Biochemist: The target is a pentatricopeptide repeat-containing protein from Mesangiospermae.

Its sequence: MRDKDVSTWNSIIGGNALHGHVNESMDMFEKMLKGNVKPDEITFVAVLVACSHGGMVDRGHKYFNLMQQRYRIEPNIKHYGCMVDILSRAGLLKEAFEFIDTMKVEPNSVIWRTLLGACRIHGEIELAEYVNRELLKARNDASGDYVLLSNIYASVGEWLGSEKMRNLMDDTGVNKEAGRAVIDGSSKDLVQSCRQF

The starting minibinder: SPLSPEEKYEKGRKQLLKMARLALKFAKRYLKKLKKEANGEEDDEDEDDEYGEAYKAMAKIFKKHAANEKDQERLIELLEEDIEALEQ

Predicted complex (target, then binder):
């Protein structure tokens, strides 16, 4: 049999997703479904990562539901993290927060940090403060480190308004090449993208 | 016209990336200071540059929350992880 196994499909789908090749990632997923290969939990992490990079909220919900309803795969912390990232990138911050409240597993600090970052990006100060308090409650992470990061970003943000600082910051530029190809043949390490879930 | 949610996120992502890169630069500068102090090289006084006030503000945060080499190295790792995630 010369057909690709699940691990190979997952590596292809995940690799395209991590490089921002969203349409290619989705095309490969569709080919996998048409073939003899049944998607697994890692497959759905990969397609949710692609949805996150592509801003595909409706498709993210579709695949999250498909995973559970058709393939009987229970969401793990990575699936939940990807959904929070999808909603957060789209600015649907209240929906992301409510989604966290419905999780069947305990949210980790990385999920809360994802929402916190999006709150800062979208300017949701009150929600950011609440999320920061939830970060302090997280036991399994260096929650003090995430509070420290929040203070650091706030301090740098105060200085970004000055004309002198804006001129100096121009040299840091926008990274136009997101060539983080952290893809190995192991389906276990396929996904690094949803803020390291 | 107002930005779409996707355009707003991308603009904010780029801004946050600039913030994280500057913070990383300052964190590495502060780590060098800590390593000099550990080696008994305390007489070097950092000259203010164009970043002087921003660095001083950040250094106060570092001194309060990540004052030793180990905690500062941990912070640098976290900033590098944020930058990697933000670069997509």
């Amino acid at each position: 049999m010369r057909d690709k196994d699940v691990s190979t499909w997952n590596s292809i789908i995940g690799g395209n997703a991590l490089h921002g090749h969203v349409n290619e990632s989705m095309d490969m997923f569709e080919k996998m479904l048409k073939g003899n290969v049944k998607p697994d939990e890692i497959t759905f992490v990969a397609v949710l990562v692609a949805c996150s990079h592509g801003g595909m909220v409706d498709r993210g919900h579709k695949y999250f539901n498909l995973m559970q309803q058709r393939y009987r795969i229970e969401p793990n912390i990575k699936h939940y993290g990807c959904m929070v990232d999808i909603l957060s990138r789209a600015g649907l911050l209240k929906e992301a927060f409510e989604f966290i409240d419905t999780m069947k597993v305990e949210p980790n600090s990385v999920i809360w940090r994802t929402l916190l970052g999006a709150c800062r990006i979208h300017g949701e100060i009150e929600l950011a403060e609440y999320v920061n308090r939830e970060l302090l409650k997280a036991r399994n992470d260096a929650s003090g480190d995430y509070v420290l990061l929040s203070n650091i970003y706030a301090s740098v943000g105060e200085w970004l308004g000055s004309e002198k600082m804006r001129n100096l910051m121009d040299d840091t530029g926008v990274n136009k090449e997101a060539g983080r190809a952290v893809i190995d043949g192991s389906s276990k390490d396929l996904v690094q993208s949803c803020r390291q879930f | 016209s107002p930005l779409s949610p996707e355009e707003k996120y991308e603009k904010g992502r780029k801004q946050l990336l600039k913030m994280a890169r500057l913070a990383l630069k300052f964190a590495k500068r502060y780590l060098k200071k800590l390593k000099k102090e550990a080696n008994g090289e305390e007489d070097d006084e950092d000259e203010d540059d164009e970043y002087g006030e921003a660095y001083k503000a950040m250094a106060k945060i570092f001194k309060k929350h990540a004052a030793n080499e180990k905690d500062q190295e941990r912070l640098i790792e976290l900033l590098e992880e944020d930058i990697e995630a933000l670069e997509q």

Structural biologist: Every structure, gain, loss and tie here is computed rather than measured.

Biochemist: What do G12L, L16I, K18N and E50T do to the binder?

Structural biologist: Together they are predicted to be harmful. Of the original residues, only Leu16 has a steady partner, the target's Tyr153. The variant cannot be placed reliably on the target, and no single mutation can be blamed.

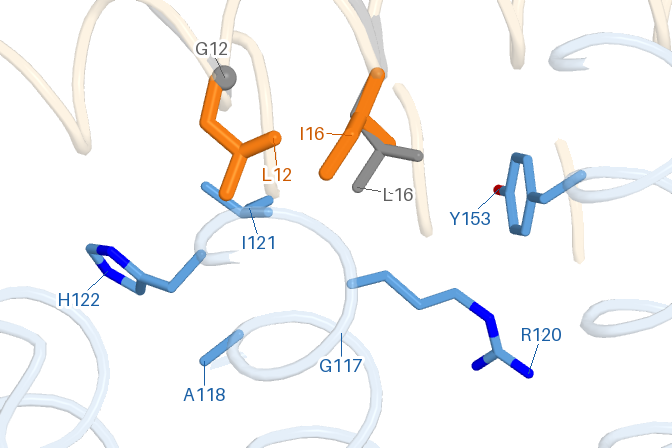
L16I and G12L overlaid on the earlier pose near target Ile121 and Tyr153, with old side chains gray, new ones orange and target residues blue. Dashes in these pictures mark polar contacts in a single prediction; the discussion ignores those that don't recur across predictions.

Biochemist: And K18H alone?

Structural biologist: Predicted binding is essentially unchanged. Lys18, in helix 1, has no stable contact, whereas histidine meets target Leu160 and Met169 in a shifted pose. New contacts need not bring a gain, and the starting design remains the current lead.

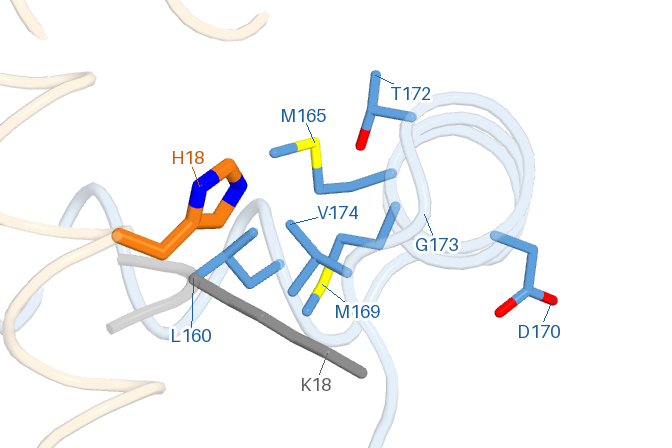
K18H with target Leu160 and Met169.

Biochemist: How about K14L, L22Y, F62L and L78R?

Structural biologist: That variant comes out behind in the prediction, with no dependable binding mode. In the current lead, Leu22 rests on target Val156, Phe62 on target Ile152, and Leu78 on target Asp145 and Leu149. Disturbing several hydrophobic contacts at once may be the cost.

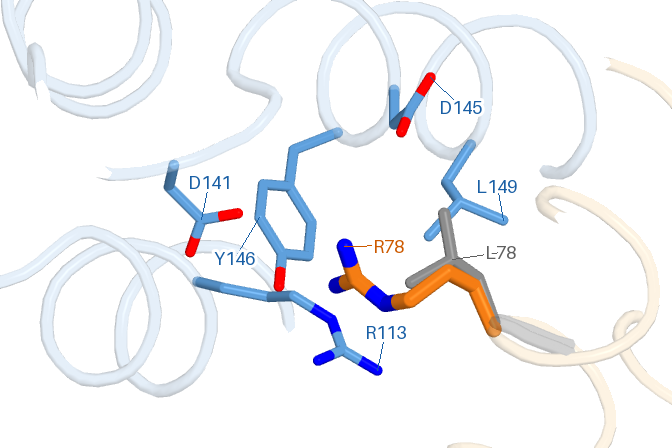
L78R overlaid on the earlier pose, near target Asp145 and Leu149.

Biochemist: What about Y9D, R13L, L22M and E81D?

Structural biologist: The set is computed to be unfavorable, and its placement is uncertain. Tyr9 in helix 1 lies against target Arg89 and Ile121. A short, charged aspartate probably cannot replace that ring, though the other mutations may contribute.

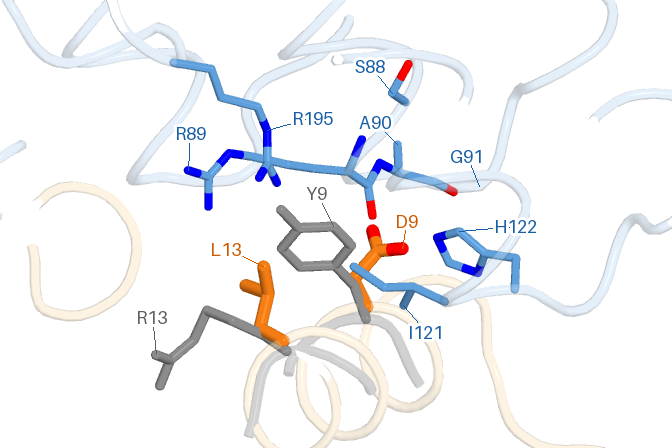
Y9D and R13L overlaid on the earlier pose, near target Arg89 and Ile121.

Biochemist: What does A57R do?

Structural biologist: It is predicted to boost binding greatly. Ala57 in helix 2 touches target Trp159; the longer, positive arginine instead forms a salt bridge with target Glu158, and the binder repositions. Either the charge pairing or the new fit could be responsible. This variant becomes the current lead.

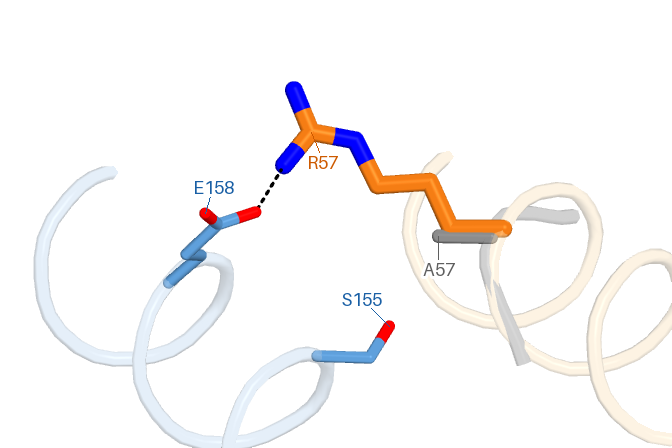
A57R with target Ser155 and Glu158, the old binder overlaid on the new pose.

Biochemist: And M19V?

Structural biologist: Predicted binding is sharply reduced. Met19 reaches from helix 1 to target Tyr153, Val156 and Gly157, and with valine no convincing complex emerges. The shorter, branched side chain probably cannot span that patch, and it also suits a helix less well.

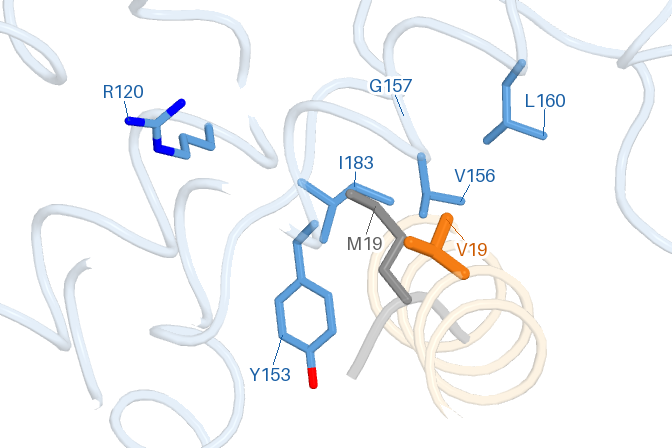
M19V with target Tyr153, Val156 and Gly157.

Biochemist: What happens with Y9A, A23W, K25A and F62W?

Structural biologist: They are predicted to be very harmful, leaving the docking unresolved. Alanine removes the Tyr9 ring that now meets target Arg89, Ile121 and His122. Binder Ala23 and Phe62 both sit by target Ile152, where tryptophans might crowd the interface.

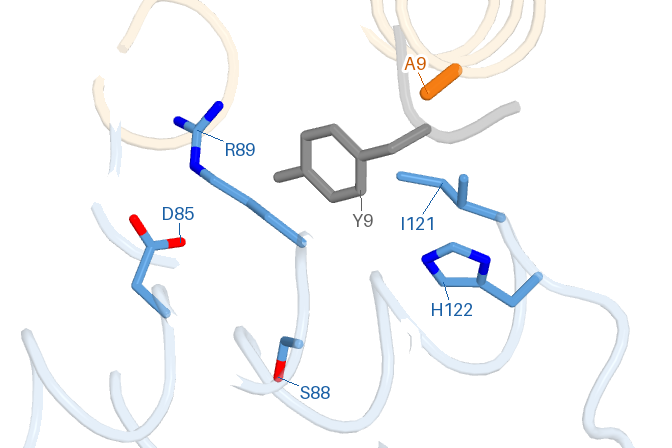
Y9A overlaid on the earlier pose, near target Arg89, Ile121 and His122.

Biochemist: And K18A, A23E, M58Q and E81D?

Structural biologist: This variant falls far behind in the prediction and has no trustworthy pose. Met58 nestles against target Ile152 and Val156, which Ala23 also grazes, so polar replacements may suit that greasy patch poorly. Shortening Glu81 could also strain its salt bridge with target Arg113.

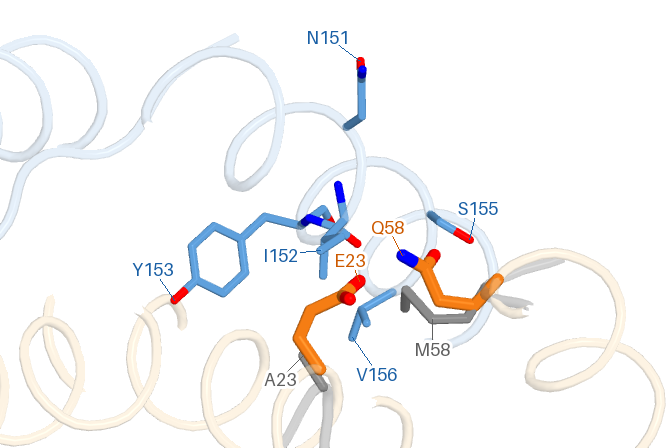
M58Q and A23E overlaid on the earlier pose, near target Ile152 and Val156.

Biochemist: How do R13F, A20G, R21K and A54I fare?

Structural biologist: They are computed to be strongly unfavorable, with no clear binding position. Ala20 sits against target Tyr153, and Ala54 against target Trp159. Glycine removes a contacting methyl group and may loosen helix 1, but its effect is not isolated.

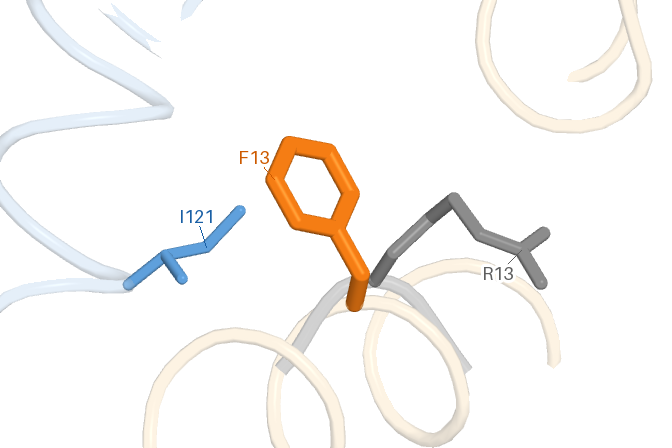
R13F overlaid on the earlier pose, beside target Ile121.

Biochemist: What about Y9R, L16A, A20K and I61M?

Structural biologist: These are predicted to diminish binding severely, and the bound arrangement is unclear. The Tyr9 ring goes, Leu16 is trimmed where it now meets target Arg120 and Ile121, and a long lysine replaces Ala20 beside target Tyr153. Any could matter, as could changing Ile61, though it only skims the surface around target Ile152.

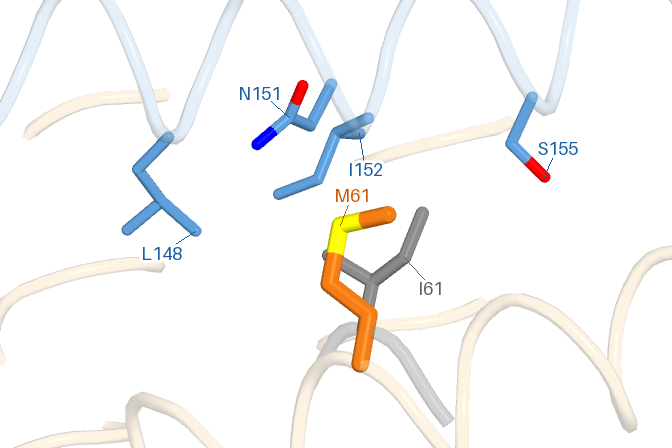
I61M overlaid on the earlier pose, near target Leu148, Asn151, Ile152 and Ser155.

Biochemist: And H65Y?

Structural biologist: It is predicted to be helpful. Like histidine, this helix 2 tyrosine leans on target Leu148, but it also contacts and hydrogen-bonds to target Asn151, plausibly through its longer reach. As the pose adjusts, the binder's Gln88 backbone gains a hydrogen bond to target His53, while Pro5 leaves target Ala90. H65Y joins A57R in the current lead.

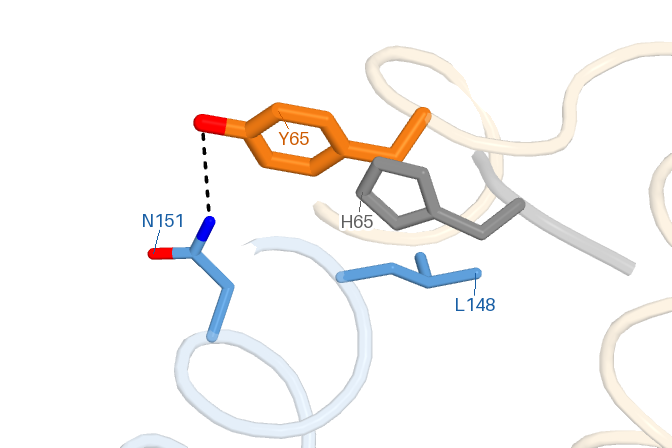
H65Y with target Leu148 and Asn151.

Biochemist: What does R57L do?

Structural biologist: It is predicted to be harmless, with no real gain. The salt bridge to target Glu158 disappears, the pose moves, and leucine only brushes target Trp159. So the bridge appears dispensable in this background, and charge alone may not explain arginine's earlier advantage. The current lead keeps Arg57.

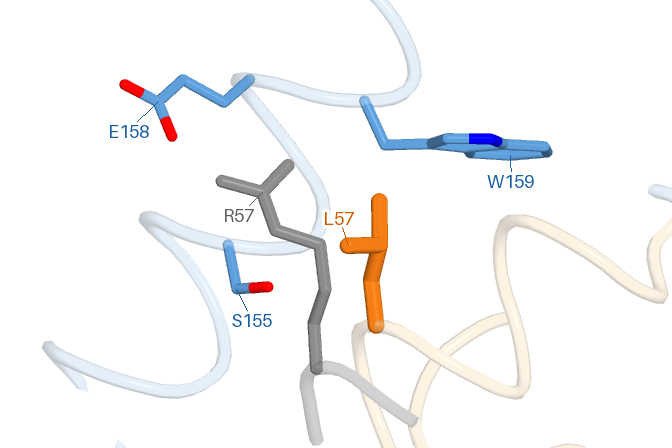
R57L with target Glu158 and Trp159.

Biochemist: How about L22I, G52N, A54L and E69P?

Structural biologist: Predicted binding is improved. Leu22 only grazes target Val156, whereas Ile22 settles against it and target Leu160. Leu54 keeps alanine's contact with target Trp159 and adds Val156. Binder positions 52 and 69 have no steady partner before or after. Fuller hydrophobic coverage may explain the gain, though no mutation is isolated.

The binder also shifts, bringing its Pro5, Tyr9 and Met19 against target Ala90, Ala118 and Gly157, respectively. Tyr65 loses its packing with target Asn151, and Gln88 its bond to target His53. All four mutations enter the current lead.

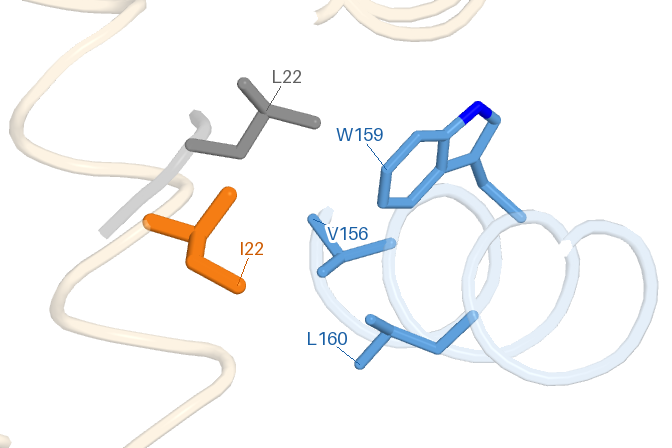
L22I with target Val156, Trp159 and Leu160.

Biochemist: And E6N, G12F, R57V and D82W?

Structural biologist: That combination is computed to be highly unfavorable, and no reliable complex results. Asp82 in helix 3 hydrogen-bonds to target Tyr153, and tryptophan cannot mimic its carboxylate. Phenylalanine might clash where Gly12 approaches target Ile121 and Leu190. The Arg57 salt bridge goes too, although R57L tolerates that loss.

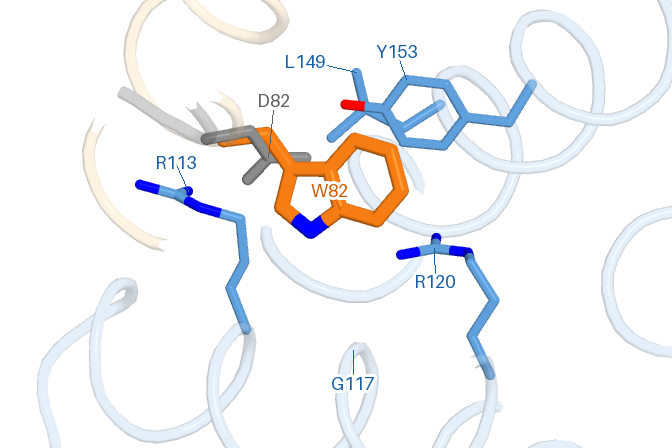
D82W overlaid on the earlier pose, near target Arg120, Leu149 and Tyr153.

Biochemist: What about Y65H?

Structural biologist: The reversal is predicted to diminish binding greatly. Both rings lie against target Leu148, so the contacts do not explain the difference. It does agree with the earlier preference for tyrosine, which stays.

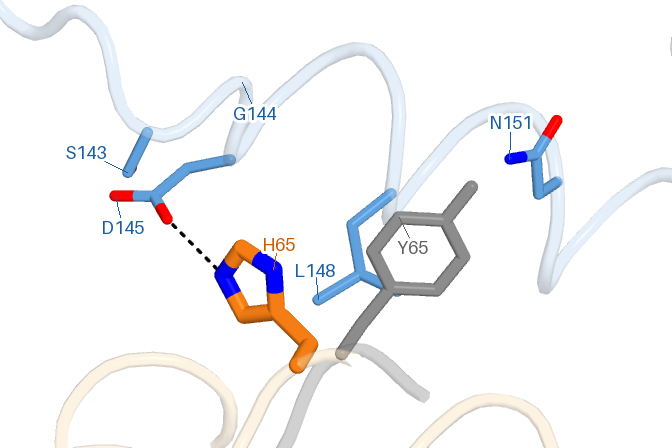
Y65H with target Leu148 and Asn151.

Biochemist: Which design is best overall?

Structural biologist: The one carrying L22I, G52N, A54L, A57R, H65Y and E69P. It comes out far ahead of the start in the prediction, with a confidently modelled interface.

Its sequence: SPLSPEEKYEKGRKQLLKMARIALKFAKRYLKKLKKEANGEEDDEDEDDEYNELYKRMAKIFKKYAANPKDQERLIELLEEDIEALEQ

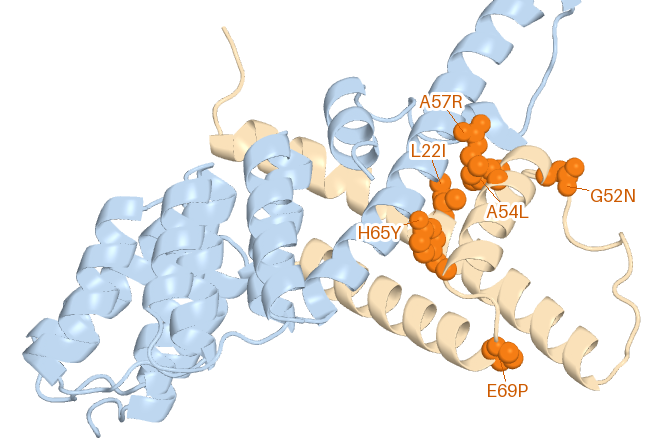
The final complex, with the target pale blue, the binder pale orange and side chains that differ from the start as orange spheres.

Biochemist: So what does this target want from a binder?

Structural biologist: The predictions favor hydrophobic coverage of the target's helical surface from Leu148 to Leu160. Binder Met19, Ile22, Leu54 and Met58 surround target Val156, while binder Phe62, Leu75, Leu78 and Leu79 cover the area around target Leu149 and Ile152. Single mutations give the firmest preferences: flexible methionine over valine at 19, tyrosine over histidine at 65, and arginine over alanine at 57, where leucine later does about as well.

The models also retain aromatic Tyr9 and aliphatic Leu16 against target Ile121, small Ala20 and hydrogen-bonding Asp82 at target Tyr153, and positive Arg74 paired with target Asp145. They disfavor variants that strip away large contacting side chains, put polar groups on the hydrophobic patch, or add bulk at binder positions 12, 20, 23 or 82. Those cautions are tentative, because each rests on mutations made in groups.